User: The target is antibiotic biosynthesis monooxygenase from Chlorobiales.

Target sequence: MIIRLVKMSFQPQESTRFLSLYKQVHPKILSFPGCVSVELLHEVHDEHAYTTYSLWQNNDALEAYRQSDFFKATWTEVRKMLRSKTLAISYRKVEI

Starting nanobody, numbered sequentially along the chain: QVQLVESGGGLVQAGGSLRLSCAASGSTSDILRMGWYRQAPGKQRELVAAIRSDGAIYYADSVKGRFTLSRDNAKNTVYLQMNSLKPEDTAVYYCNVIADSQYWGQGTQVTVSS

This is the structural model for those sequences.
């Protein structure tokens, strides 16, 4: 199981546009092979910062999504809405 | 709105087989993916198998070669044929449909005794 977080900081005028785009693409991301879940998180102290929290069965599934034409097209549009570089990190859960 | 009806769970001995079915009804014209998740006690829910609307099928590595997912398009029904069952396959199995939203079945228990 791979946890993928992508933190995005939006220009103030673009946040609503991003939310509309996310609503359209969310089911399509979920339809990718090996996608377990996708959630959108709003940062508590930054009105225009959002994080996608996604779970993937393995790294190959996540990488296949990231290399898809769908991802590349979506990211081309999202990139125009950002005010700063994204932070994207993959994790494995520590079982203690 | 999509409604899901699951069936086919139960108790079986290791090496045995079970067949799960999930029938989708309601607004089914825009289904993007149908499949099965499972959740064992104390573990996270995991994707077992899924079929996309374009016919592509995914299997978790732990079930490849033992489980077969199929779809009856006329009935909007997916079947999970589970062969060579192991105790590690014991879980609640949930039907999952991706369309305008994500839809879940109520879950069906599969128990594989050693």
């Amino acid at each position: 199981m791979i946890i993928r977080l992508v933190k995005m900081s939006f220009q103030p005028q673009e946040s609503t546009r991003f939310l509309s785009l996310y609503k359209q693409v969310h089911p399509k991301i979920l339809s990718f092979p090996g996608c377990v879940s996708v959630e959108l998180l709003h940062e508590v102290h930054d009105e225009h910062a959002y994080t996608t929290y996604s779970l993937w069965q393995n790294n190959d599934a996540l990488e296949a999504y990231r290399q898809s034409d769908f991802f590349k097209a979506t990211w081309t549009e999202v990139r125009k809405m950002l005010r700063s570089k994204t932070l994207a990190i993959s994790y494995r859960k520590v079982e203690i | 709105q999509v409604q899901l009806v699951e069936s086919g769970g139960g108790l079986v001995q290791a090496g045995g087989s079970l067949r799960l079915s999930c029938a989708a009804s309601g607004s089914t014209s825009d289904i993007l993916r149908m499949g099965w998740y499972r959740q064992a006690p104390g573990k996270q829910r995991e994707l077992v198998a899924a079929i996309r609307s374009d016919g592509a099928i995914y299997y978790a590595d732990s079930v490849k070669g033992r489980f077969t997912l199929s779809r009856d398009n006329a009935k909007n029904t997916v079947y999970l044929q589970m062969n060579s069952l192991k105790p590690e396959d014991t879980a609640v199995y949930y039907c999952n449909v991706i369309a305008d939203s994500q839809y879940w079945g109520q879950g069906t228990q599969v128990t594989v005794s050693s």

All structures and binding outcomes here are computed, not measured.

What does I98->P do in the binder's CDR3?

Reply: Predicted binding is reduced, so the start remains the running best. Proline restricts the loop's backbone, but neither design has a reliable pose, leaving no contacts to explain the result.

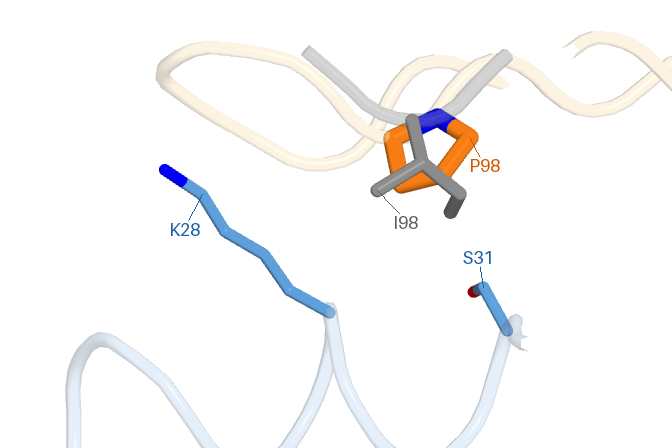
I98->P beside target K28 and S31, with the old binder overlaid on the new pose and the old side chain gray, the new one orange and target residues blue. Only one of the repeated predictions is pictured each time, with dashes for its possible hydrogen bonds; the description keeps to bonds found in a majority of the models.

User: What about L32->I in CDR1?

Reply: This variant scores below the start and is dropped. Isoleucine moves the side chain's branch nearer the backbone, but the binder's placement remains uncertain.

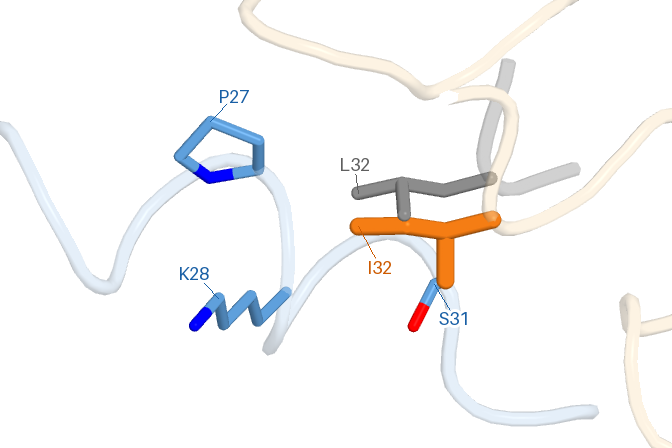
L32->I with target P27, K28 and S31.

User: And R33->Y in CDR1 with R52->N and Y58->D in CDR2?

Reply: Predicted binding is reduced, and the start stays. Two positive charges go and a negative one arrives, but without a dependable pose, no cause can be singled out.

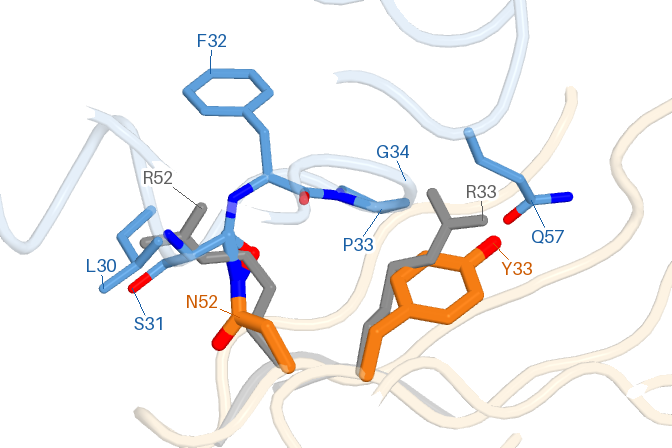
R33->Y and R52->N near target L30 through G34 and Q57, with the old binder overlaid on the new pose.

User: How does L32->A fare?

Reply: It scores below the start, which is retained. Shortening this hydrophobic side chain still yields no trustworthy pose to interpret.

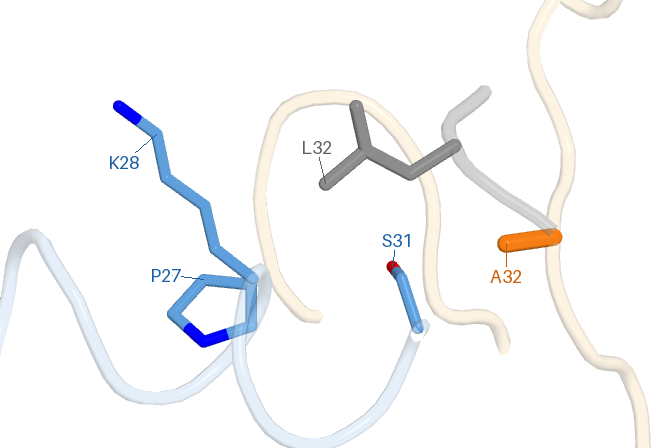
L32->A with target P27, K28 and S31.

User: What about R33->A with Q102->G in CDR3?

Reply: Predicted binding is reduced, so neither is kept. Both remove long polar side chains, but with docking still uncertain, the reason is unknown.

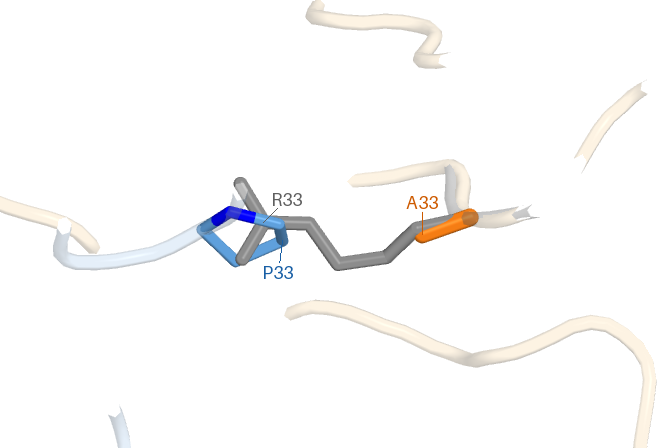
R33->A near target P33, with the old binder overlaid on the new pose.

User: What does R52->Y do?

Reply: Predicted binding is improved, making this variant the running best. A credible pose appears, with binder Y52 lying against target S31, F32 and P33 and hydrogen-bonding to the backbone of target C35. A flat ring with a polar tip probably suits this loop better than flexible, charged arginine, since it can both cover surface and reach exposed backbone.

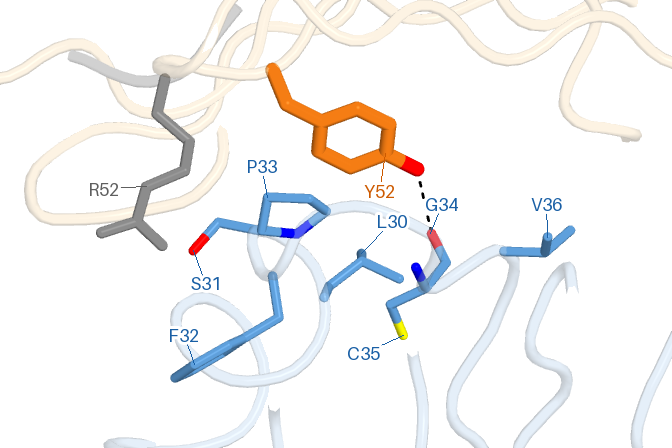
R52->Y with target L30 through V36.

User: What happens with L32->G in CDR1 plus I98->P and S101->R in CDR3?

Reply: The variant scores above the running best, and all three substitutions carry forward. Binder G32 only grazes target S31, which leucine rested against. Binder P98 keeps isoleucine's packing on target P27 and L30 and adds a backbone hydrogen bond to S31. Binder R101 brushes target P27, where serine had no lasting contact.

Elsewhere, binder R33 gains hydrogen bonds to the backbone of target C35 and V36, and binder Y52 trades target S31 for G34. The loops may sit better, but credit cannot be divided. I98->P alone scored below the start, so its effect may depend on its surroundings.

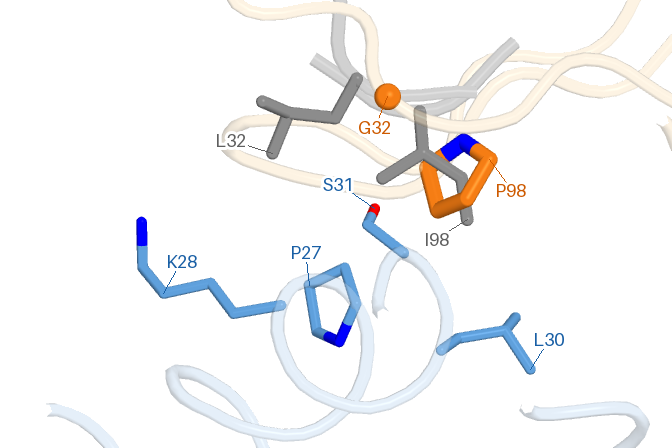
I98->P and L32->G with target P27, K28, L30 and S31.

User: And G32->S with Y52->A and A56->G in CDR2?

Reply: Predicted binding is greatly reduced, and the running best stands. The pose becomes unreliable again. Binder G32 and A56 only skimmed target S31 and Q57, respectively, whereas Y52 covered target F32 through C35. Losing that ring and its hydrogen bond is the likeliest cause, though it is not isolated here.

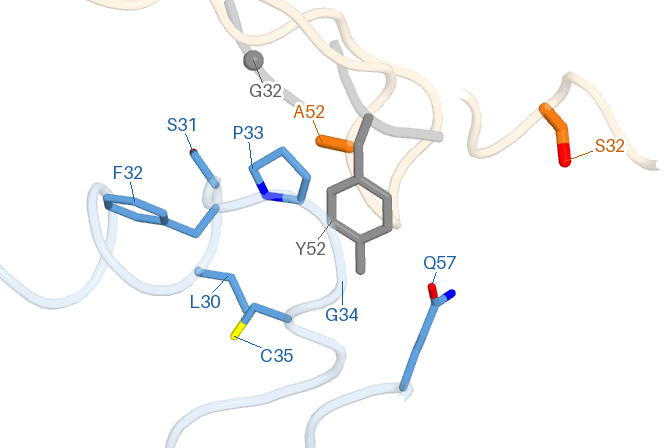
Y52->A and G32->S near target L30 through C35 and Q57.

User: What about Y58->F?

Reply: It scores far below the running best and is discarded. Phenylalanine contacts target M1, V36 and Q57 just as tyrosine does, and binder R33 even gains a hydrogen bond to the backbone of target L30. The contacts don't explain the loss. Only a hydroxyl is removed, so this site may favor a ring with a polar tip.

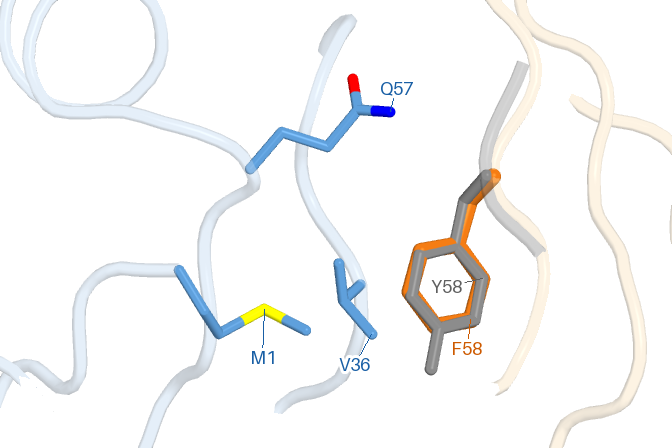
Y58->F with target M1, V36 and Q57.

User: How does Q102->E fare?

Reply: Predicted binding is improved, and E102 joins the running best. Glutamine only brushed target H26, P27 and L30, while the similarly sized glutamate settles against H26 and L30 in the target's helix. Its negative charge may suit the nearby histidine, although no salt bridge is predicted.

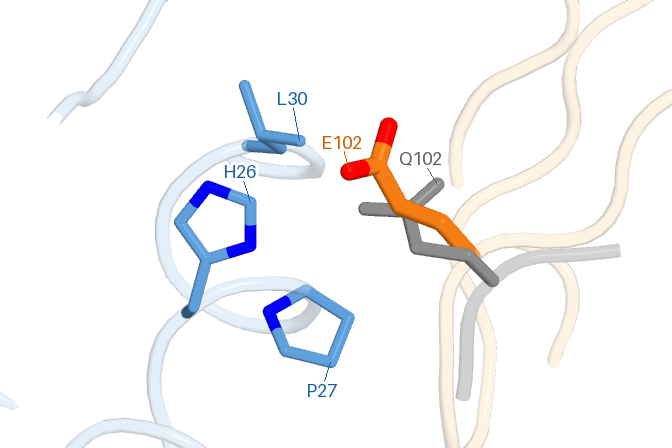
Q102->E with target H26, P27 and L30.

User: And A56->S with A99->I in CDR3?

Reply: The pair scores above the running best and is kept. Binder S56 lightly touches target P33, where alanine had no consistent contact. Binder I99 skims target P27 and K28, as alanine did. These faint contacts explain little, and either substitution could be responsible.

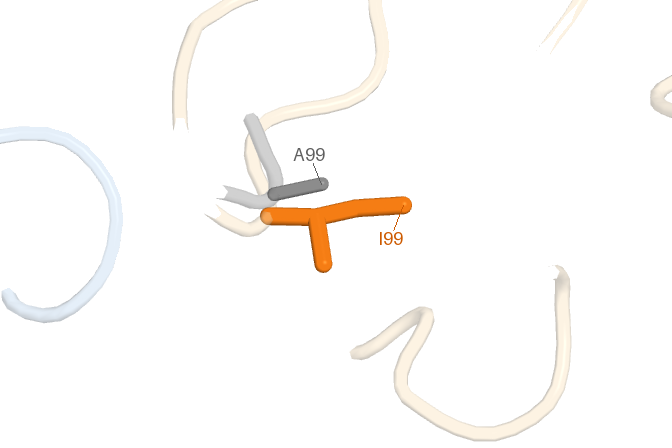
A99->I, with no target residue near enough to be drawn.

User: What does Y52->V do?

Reply: Predicted binding is greatly reduced, so tyrosine stays. Valine touches target G34 and V36 but loses F32, P33 and C35, including the hydrogen bond. Binder R33 and E102 lose interactions with target L30, and binder Y58 leaves target Q57.

Binder S53 and S56 gain hydrogen bonds to target S31 and Q57, respectively, and binder D61 forms a salt bridge with target K93. This suggests that a short, nonpolar side chain lets the binder shift, and that the new bonds do not compensate.

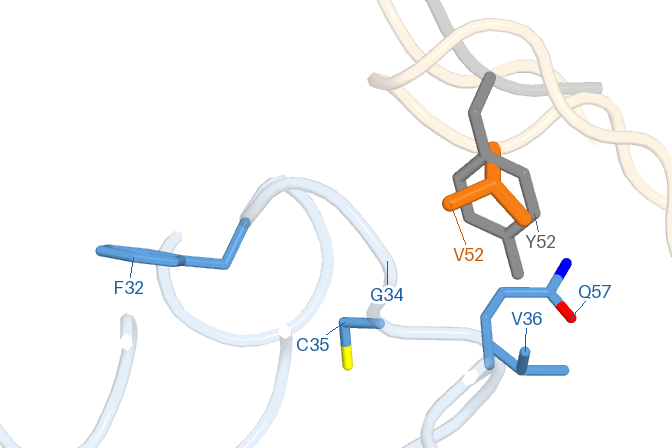
Y52->V with target F32, G34, C35, V36 and Q57, with the old binder overlaid on the new pose.

User: What about I99->G?

Reply: This variant scores below the running best, so I99 remains. Glycine still grazes target P27 but no longer K28. Binder P98 also loses its hydrogen bond to target S31, and binder E102 comes away from target L30. Glycine's flexibility may loosen CDR3, disturbing neighbors that make the closer contacts.

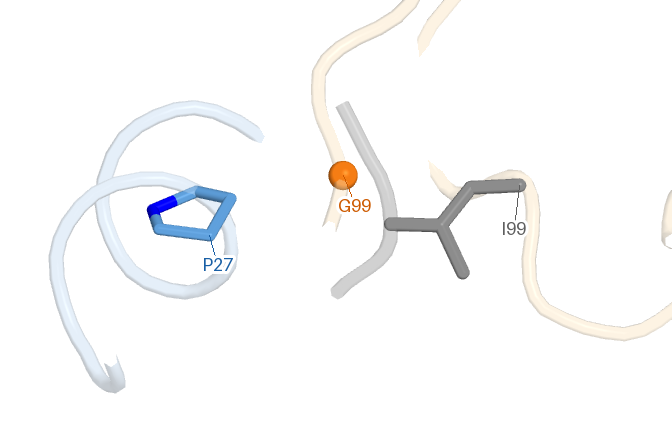
I99->G with target P27.

User: And P98->I together with R101->F?

Reply: Predicted binding is greatly reduced, and both are rejected. Isoleucine still rests on target P27 and L30, but the backbone hydrogen bond to S31 disappears, although binder Y52 gains packing there. Phenylalanine brushes target P27 as arginine did. Losing proline's rigidity, arginine's charge or both could account for the drop.

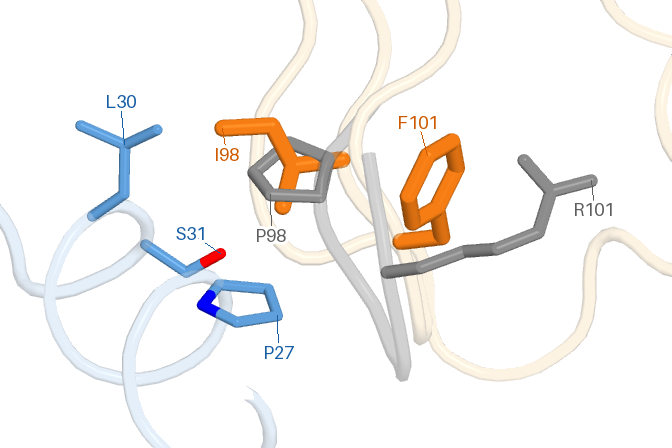
P98->I and R101->F with target P27, L30 and S31.

User: How does Y52->H fare?

Reply: Predicted binding is essentially unchanged, and the running best keeps tyrosine. Histidine preserves the packing on target F32, P33 and C35, swaps G34 for S31, and hydrogen-bonds to the backbone of L30 and F32 as well as C35. Binder I57 gains a backbone hydrogen bond to target Q57, while binder Y58 loses its packing there. Either polar ring seems to serve, and extra hydrogen bonds bring no clear gain.

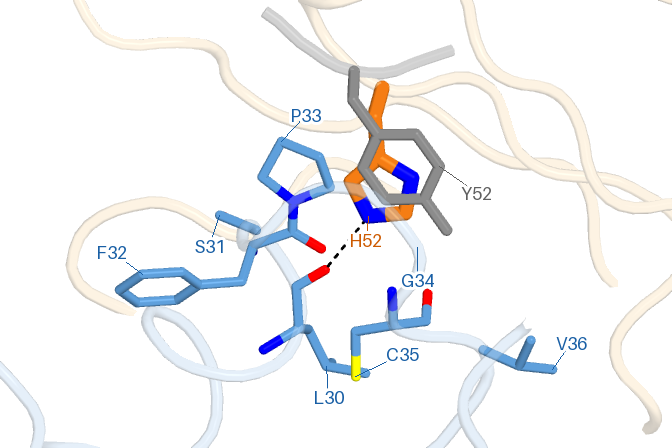
Y52->H with target L30 through V36.

User: What does R101->L do?

Reply: It scores below the running best, so arginine stays. Leucine loses the light touch on target P27, and binder E102 no longer rests on target L30. Arginine may help position its negatively charged neighbor, an indirect role that hydrophobic side chains would fill poorly.

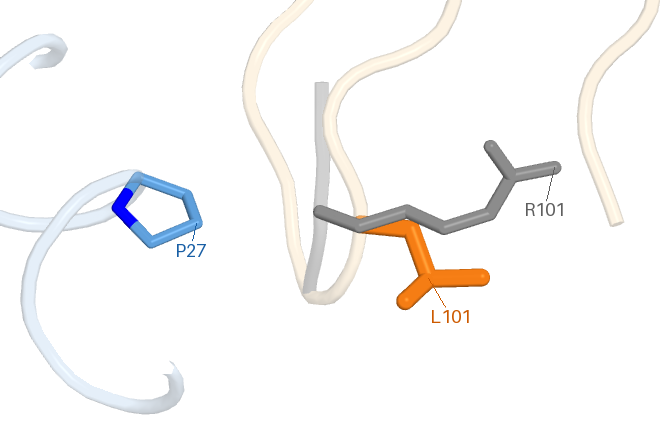
R101->L with target P27.

User: Which design is best overall, and what does this target want?

Reply: The best carries L32->G, R52->Y, A56->S, I98->P, A99->I, S101->R and Q102->E. It scores far above the start and has a confidently predicted interface.

Final sequence: QVQLVESGGGLVQAGGSLRLSCAASGSTSDIGRMGWYRQAPGKQRELVAAIYSDGSIYYADSVKGRFTLSRDNAKNTVYLQMNSLKPEDTAVYYCNVPIDREYWGQGTQVTVSS

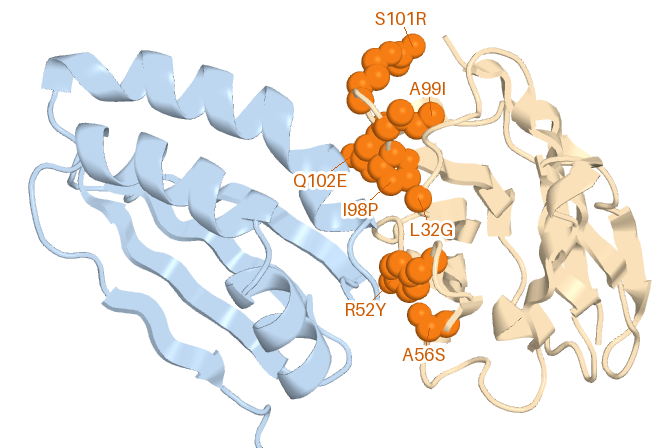
The whole final complex, with the target pale blue, the binder pale orange and side chains that differ from the start as orange spheres.

The predictions favor covering the target from helical P27 through the loop to V36, combining packing with hydrogen bonds to its backbone. Binder position 52 favors a polar ring, tyrosine or histidine, against target F32, P33 and C35. Position 58 favors tyrosine against target M1, V36 and Q57.

Binder R33 hydrogen-bonds to the backbone of target L30 and C35, while binder D54 and framework L47 rest on target P33 and V36, respectively, though no variant isolates their contributions. In CDR3, the predictions favor P98 against target P27 and L30 in this background, and E102 against L30, apparently supported by binder I99 and R101.

They disfavor small nonpolar residues at binder position 52, removing the hydroxyl at 58, glycine at 99 and hydrophobic replacements at 101.